# Editing a minibinder against a pyridoxamine 5'-phosphate oxidase domain protein

The target is a pyridoxamine 5'-phosphate oxidase N-terminal domain-containing protein from a Dehalococcoidia bacterium.

Target sequence: MNYHEALPFLTRNHKGVISTNRPDGSTHSSIVVCGIYSDKPAFVSVYPKSQKILNLRRNPKCTLVSVTGDWRNYVVVEGLVSLTDYGNTDKEIMRTQLRETYMSCSDTPHPNWDEYDKAMVRQEATIVIIEPTRMYGLLR

Starting binder: MTPEERERARRQAGSAAWRILDNPTDDRAVREATINKLPPEVREIARRLLREGDPVEIFRLSVVL

Predicted starting complex, target first:
């Protein structure tokens, strides 16, 4: 499966599971609401001390499973994560990128962008972008 | 409760529910502590979201807190 085949599905399906690597080599898995930024799988984490973010800061390797609720279609993306946050990125770039990623993940604008922007700063939001290295799955 | 108060309560509940979903733990006391920080009238909304809610809708609610 190449990325051109997977991208339309990854754009429409927001139900995902991400697997990351703990320091002891075991796998941590959790749900994510995923979307697309710059044609790459992406999501926003609003809890920077969550286990998935702690793992990704140490080891950027991850596996994302994007799967429909009826289990009929899925794409697996193995890749390397880049993390964009207020410590490494200009505040205006963060504001724009966070808003775009939110819309891609939720399929809707936020009802109050000023409240969204303030919440993202207060919560120290992190944008997770996955550079794909391998993809596979089943699309019908 | 006014429509505005009801919507705010739903968003508060969504934020607590998403915090639990986003960083899962086996520690029941930690999950209960997160819910118990909510006003009493909001707690059942959060419990219902966790029992029955679509994670995408819970995510949409969570970014308003």
């Amino acid at each position: 499966m190449n990325y051109h085949e997977a991208l339309p599905f990854l754009t429409r399906n927001h139900k995902g599971v991400i697997s990351t690597n703990r320091p002891d080599g075991s796998t941590h898995s959790s749900i994510v609401v995923c979307g697309i930024y710059s044609d790459k799988p992406a999501f926003v984490s609003v809890y920077p001390k969550s286990q998935k973010i702690l793992n990704l800061r140490r080891n950027p390797k991850c596996t994302l499973v994007s799967v429909t609720g009826d289990w009929r279609n899925y794409v697996v993306v193995e890749g390397l994560v880049s993390l964009t946050d207020y410590g490494n990125t200009d505040k205006e770039i963060m504001r724009t990128q966070l808003r775009e990623t939110y819309m891609s993940c939720s399929d809707t604008p936020h009802p109050n962008w000023d409240e969204y922007d303030k919440a993202m700063v207060r919560q120290e939001a992190t944008i997770v972008i996955i550079e794909p290295t391998r993809m596979y799955g089943l699309l019908r | 409760m006014t429509p505005e108060e009801r919507e705010r309560a739903r968003r508060q509940a969504g934020s607590a529910a998403w915090r639990i979903l986003d960083n899962p733990t086996d520690d029941r006391a930690v999950r209960e502590a997160t819910i118990n920080k909510l006003p009493p009238e909001v707690r059942e909304i959060a419990r219902r979201l966790l029992r029955e809610g679509d994670p995408v809708e819970i995510f949409r609610l969570s970014v308003v807190l």

Every structure here is computed, and every statement about binding is drawn from those models rather than from measurement.

## The first helix and the binder's loops

Q: What does Arg11→Leu do in the binder's first helix?

A: It is predicted to be harmless, with no gain, so the starting binder stays the best design so far. Arg11 only grazes target Pro111 and Glu115, and leucine finds no lasting partner. There seems little here to lose.

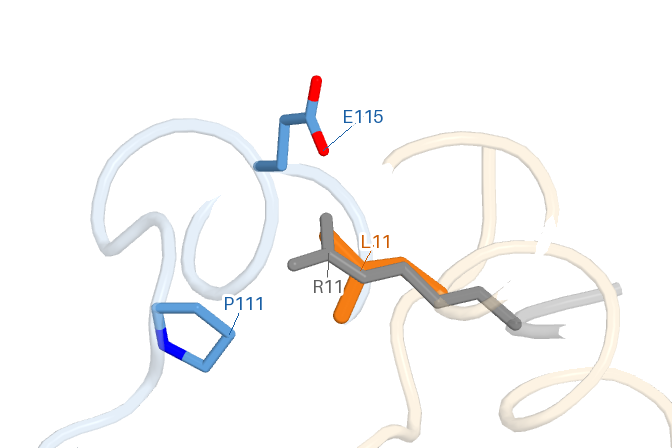
Arg11→Leu near target Pro111 and Glu115, with the old side chain gray, the new one orange and target residues blue. Dashes in these pictures mark polar contacts in a single prediction; the text goes by what most predictions agree on, which may be fewer bonds.

Q: How does Arg19→Tyr fare, further along that helix?

A: Predicted affinity hardly moves. Tyrosine rests against target Tyr47, as arginine does. Binder Arg11 gains a salt bridge to target Glu115, while binder Asn23 loses its hydrogen bond to the backbone of target Gln51.

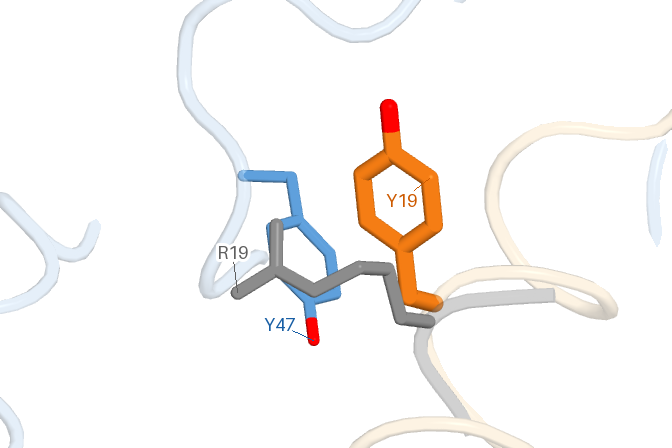
Arg19→Tyr beside target Tyr47.

Q: And Arg19→Phe?

A: This edit is also predicted to be harmless. It packs on target Tyr47 and brings the same exchange of polar contacts. Neither ring improves on arginine, so neither is kept.

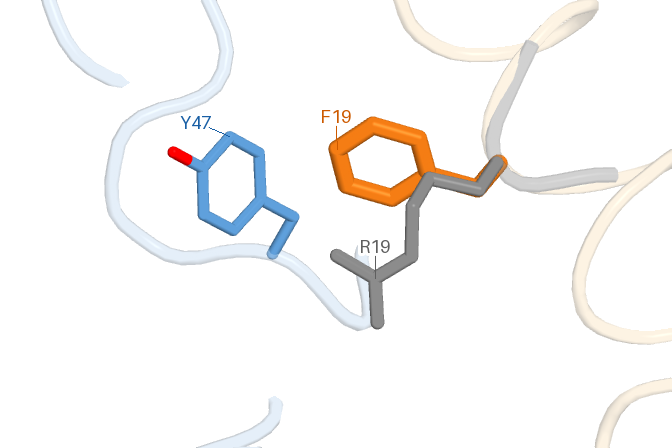
Arg19→Phe beside target Tyr47.

Q: What happens when Leu21→Met is paired with Asn23→Tyr in the following loop?

A: The variant is a poorer predicted binder. Originally, Leu21 touches target Ile31, while Asn23 lies against target Ser50 and hydrogen-bonds to the Gln51 backbone. The variant cannot be placed reliably on the target, and this result alone cannot separate the edits.

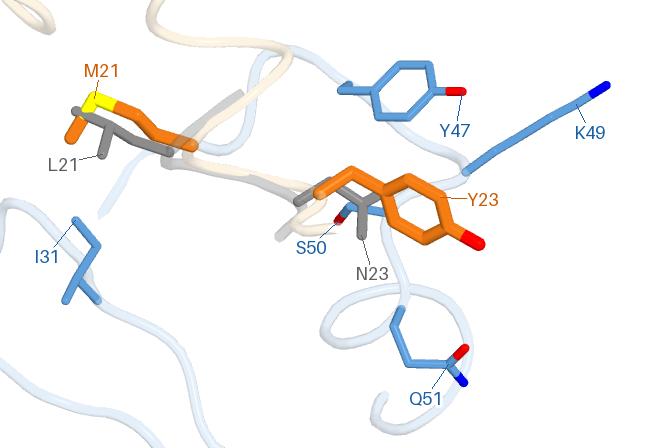
Asn23→Tyr and Leu21→Met with target Ile31, Tyr47, Ser50 and Gln51.

Q: What about Asp54→Ala, just before the fourth helix?

A: Predicted affinity stays about level. Asp54 only brushes target Lys15, so its charge probably contributes little. Alanine makes no persistent contact, and small shifts elsewhere bring no net benefit.

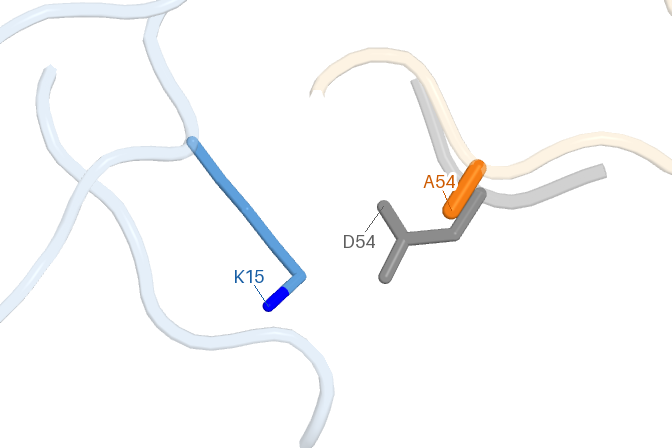
Asp54→Ala near target Lys15.

Q: What does Leu21→Met do alone?

A: It is predicted to be harmless, though no improvement. Methionine takes over the hydrophobic contact with target Ile31. That makes Asn23→Tyr the likelier culprit in the earlier pair, perhaps because a ring cannot fit where the small amide does.

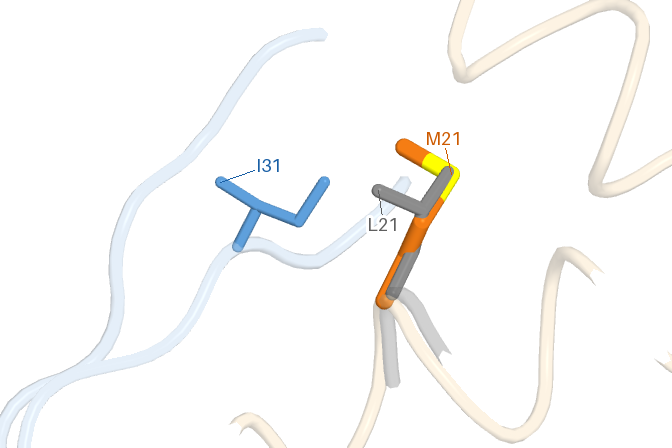
Leu21→Met against target Ile31.

Q: How does the first helix take Asp22→His?

A: Predicted affinity falls. Asp22 packs on target Tyr47 and holds target Lys52 through both a salt bridge and a backbone hydrogen bond. The histidine variant has no trustworthy bound arrangement, but losing the negative charge is a plausible cause.

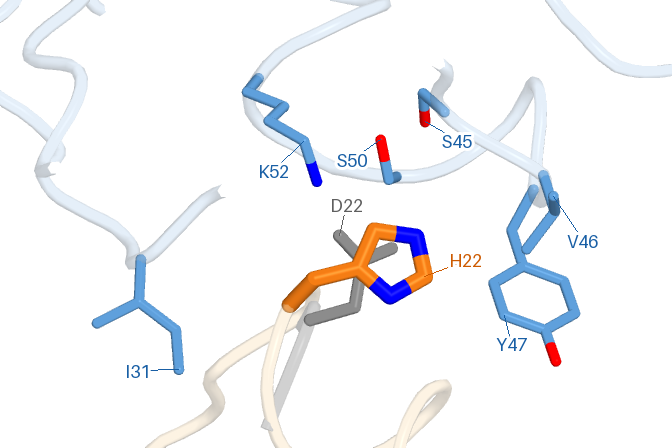
Asp22→His among target Ser45, Tyr47, Ser50 and Lys52.

Q: What comes of Arg11→Lys together with Asp22→Glu?

A: Predicted affinity is essentially unchanged, and the starting binder remains the best design so far. Lys11 has no stable partner. Glu22 gives up the packing on target Tyr47 but preserves both links to Lys52, suggesting that the charge matters more than the side chain's length.

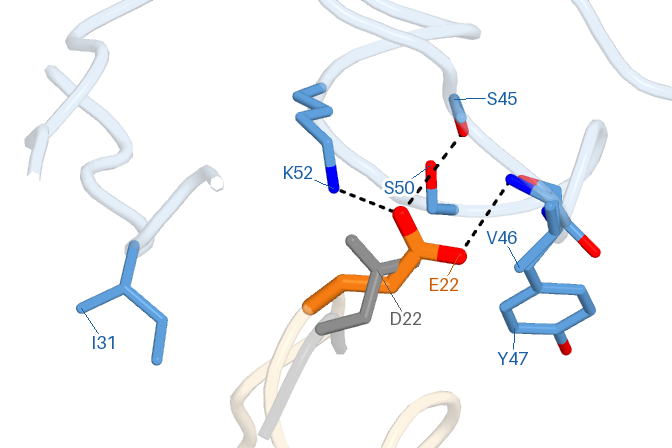
Asp22→Glu among target Ser45, Tyr47, Ser50 and Lys52.

## The binder's C-terminal end

Q: What do Phe59→Pro in the fourth helix and Val63→Pro in the tail do together?

A: The pair is predicted to be harmful. Phe59 normally covers target Val33 and Tyr102, and Val63 nestles among target Tyr102, His110, Tyr116 and Met120. No dependable complex emerges with the prolines. They may remove hydrophobic packing, distort the backbone, or both.

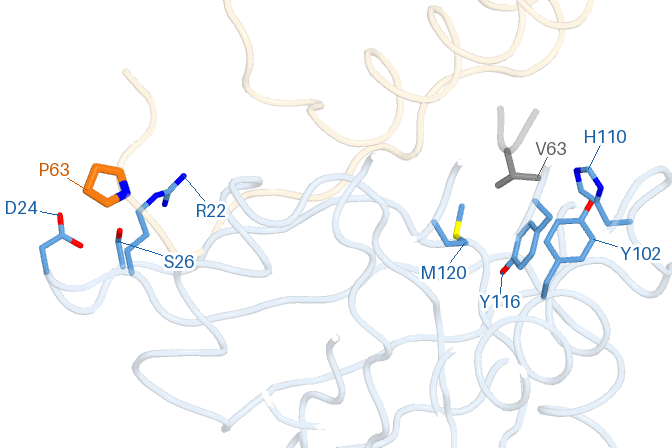
Val63→Pro near target Tyr102, His110, Tyr116 and Met120, with the variant laid onto the earlier design's pose.

Q: What about Val64→Tyr, also in the tail?

A: Predicted affinity rises sharply, and this variant becomes the best design so far. Valine touches only target His110. Tyrosine extends across His110 and Pro111 and adds a backbone hydrogen bond with target Arg122. Aromatic rings pack well against histidine and proline, which may explain the gain. Other contacts shift too, with binder Ser62 forming a backbone hydrogen bond to target Gln123.

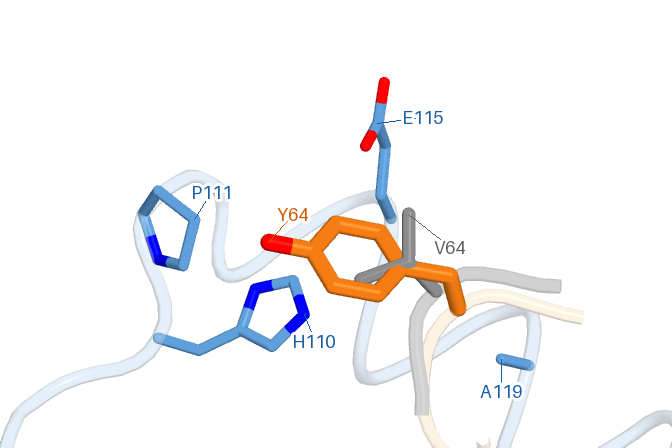
Val64→Tyr with target His110, Pro111, Glu115 and Ala119.

## The patch around target Tyr47 and Lys52

Q: How does Arg19→Tyr fare with Tyr64 in place?

A: This time predicted affinity drops steeply. Tyr19 still packs on target Tyr47, but binder Asn23 slips off target Tyr47 and Ser50, and binder Trp18 leaves target Ile31. Other packing returns, so the contacts do not fully explain the drop. An edit tolerated in one design can be costly in a close relative.

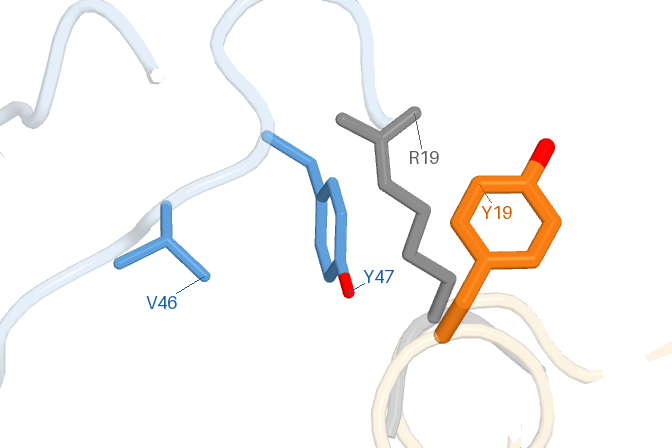
Arg19→Tyr beside target Val46 and Tyr47.

Q: What is the effect of Asp22→Tyr?

A: The variant is a far poorer predicted binder. Tyrosine packs on target Ser45, Tyr47, Ser50 and Lys52 and hydrogen-bonds to Ser45. However, the salt bridge to Lys52 is gone, as is the bond between binder Tyr64 and target Arg122. Taken with histidine and glutamate, this suggests that extra packing cannot replace the acid.

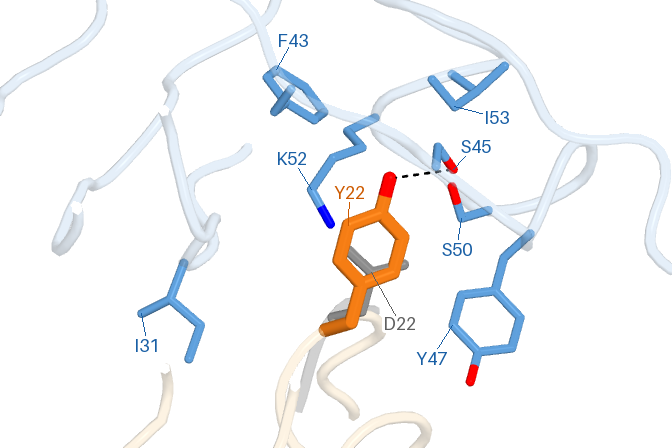
Asp22→Tyr among target Ser45, Tyr47, Ser50 and Lys52.

## The fourth helix and tail

Q: What does Arg60→Thr do in the fourth helix?

A: Predicted affinity decreases. Arginine reaches the backbone of target Ser106 with a hydrogen bond, whereas threonine only skims target Tyr102. It is probably too short to span the gap.

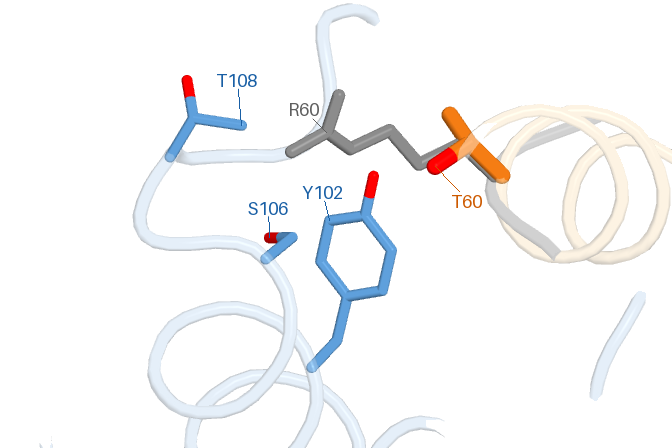
Arg60→Thr near target Tyr102, Ser106 and Thr108.

Q: And Val56→Met, one turn earlier?

A: The edit is predicted to be helpful and joins Tyr64 in the best design so far. Valine meets only target Val33, while methionine also reaches His14 and Ser106. Its long, flexible chain seems to fill space that valine leaves empty. Binder Pro24 also gains a backbone hydrogen bond with target His28.

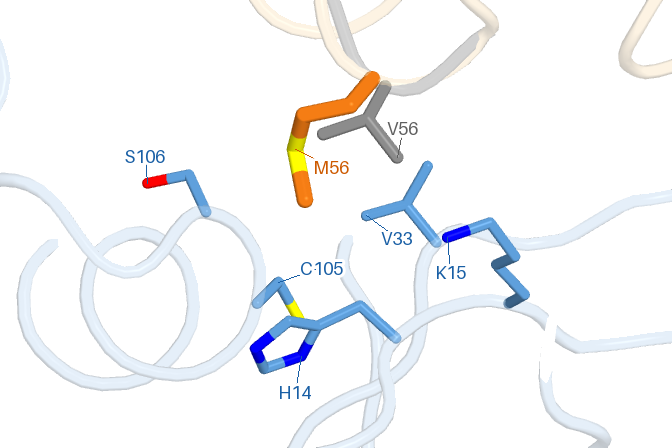
Val56→Met with target His14, Val33 and Ser106.

Q: What follows from Ser15→Gln in the first helix plus Leu65→Tyr at the tail's tip?

A: Predicted affinity increases, and both edits enter the best design so far. Ser15 has no steady partner, while Gln15 lightly touches target Arg122 and Gln123. Leu65 makes a backbone hydrogen bond with target Arg122, whereas Tyr65 makes one with Glu115 and lies along Glu115, Lys118, Ala119 and Arg122. Binder Val63 gains a backbone hydrogen bond with target His110. The tail appears better seated, but the credit cannot be divided from this variant alone.

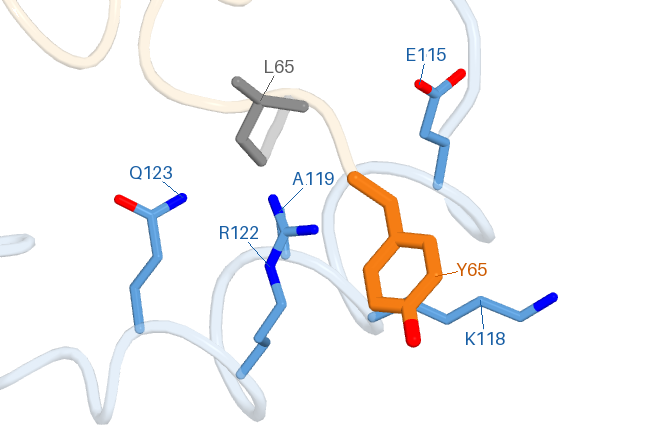
Leu65→Tyr with target Glu115, Lys118, Ala119 and Arg122.

Q: How do Met56→Ala and Tyr65→Trp work together?

A: They give a poorer predicted binder. Alanine loses target His14 and Ser106 and scarcely reaches Val33. Tryptophan loses target Ala119 and the backbone bond to Glu115. Binder Phe59 also moves off target Val33, and binder Arg60 loses its bond to target Ser106. Either edit could be responsible.

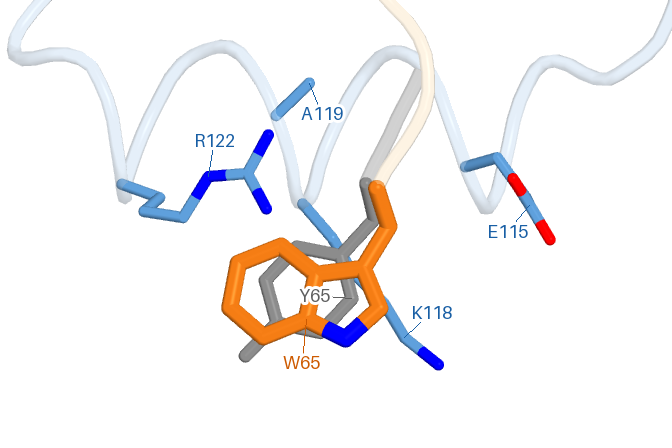
Tyr65→Trp with target Glu115, Lys118, Ala119 and Arg122.

Q: What does Tyr65→Leu do, restoring the original residue?

A: Predicted affinity holds about steady, and Tyr65 stays. Leucine now makes the same packing contacts and backbone bond as tyrosine, so the ring looks unnecessary. This points to Gln15 as a source of the earlier gain, though its light contacts do not explain how.

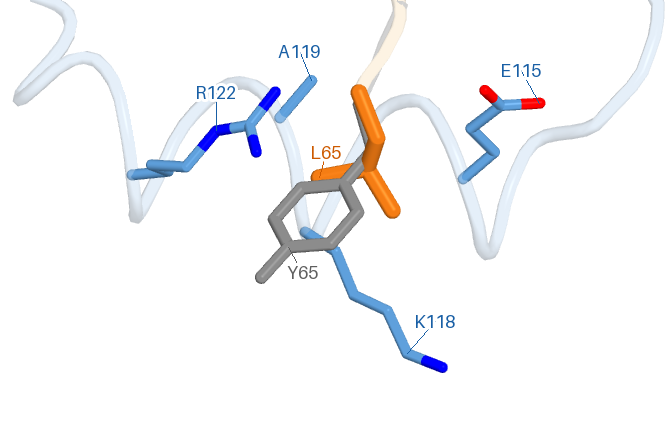
Tyr65→Leu with target Glu115, Lys118, Ala119 and Arg122.

## The first helix against target Tyr47 and Ile31

Q: What about Arg19→Met?

A: It is predicted to be harmless but offers no gain, so Arg19 stays. Methionine keeps the packing on target Tyr47, although binder Ser62 loses its bond to target Gln123. A flexible chain seems sufficient here, even without a charge.

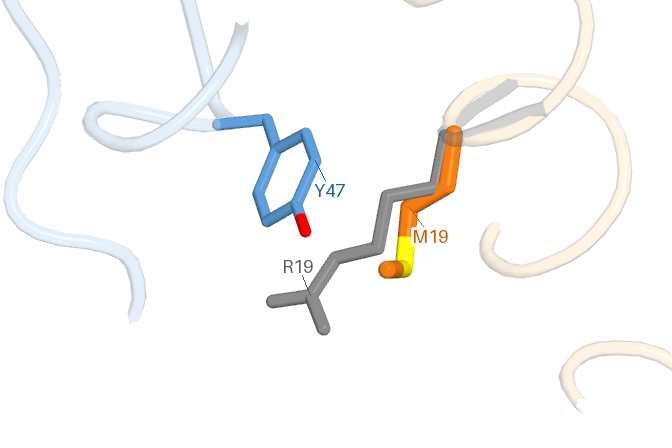
Arg19→Met beside target Tyr47.

Q: How does Leu21→Val fare?

A: Predicted affinity barely changes, and Leu21 stays. Valine still touches target Ile31, as leucine and methionine do, so this spot appears to accept hydrophobic side chains of several sizes.

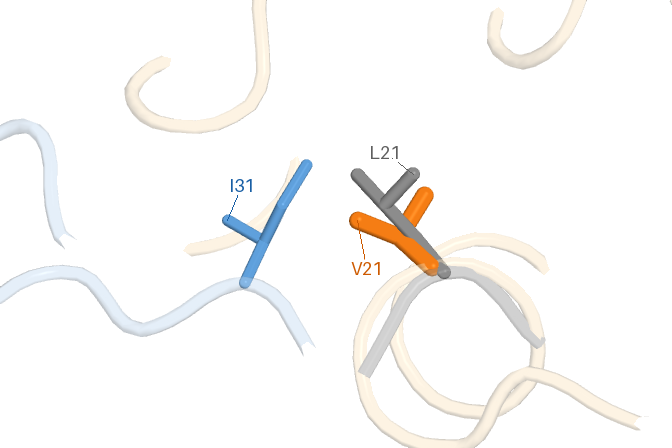
Leu21→Val against target Ile31.

## The whole interface

The best design overall carries Ser15→Gln, Val56→Met, Val64→Tyr and Leu65→Tyr. It is a far better predicted binder than the starting one, and its interface is modelled with confidence.

Final binder: MTPEERERARRQAGQAAWRILDNPTDDRAVREATINKLPPEVREIARRLLREGDPMEIFRLSVYY

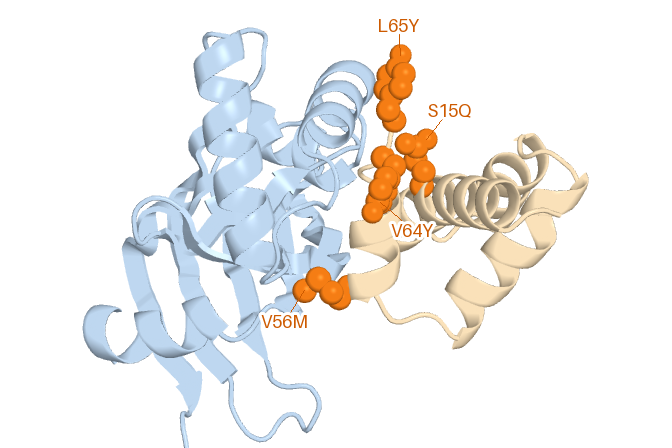
The final complex, with the target pale blue, the binder pale orange and the side chains that differ from the start as orange spheres.

The predictions favor a binder that covers the target's Ile31 and Val33 strand with hydrophobic side chains and lays its tail along His110, Pro111 and the helix from Glu115 to Gln123. Binder position 64 does best with tyrosine against target His110 and Pro111, and position 56 with methionine reaching target His14, Val33 and Ser106. Position 65 accepts leucine or tyrosine alongside Gln15. Binder Trp18, Pro55, Phe59 and Val63 supply further hydrophobic packing, though none is tested alone.

On the polar side, the models favor an acid at binder position 22 for target Lys52, and arginine at 60 for the target Ser106 backbone. Asn23 is probably worth keeping. Positions 11 and 54 tolerate the edits tried, and 21 accepts several aliphatic side chains.

The predictions argue against histidine or tyrosine at 22, threonine at 60, prolines at both 59 and 63, and alanine at 56 combined with tryptophan at 65. They also disfavor tyrosine at 19 once Tyr64 is present, leaving arginine or methionine as the safer partner for target Tyr47.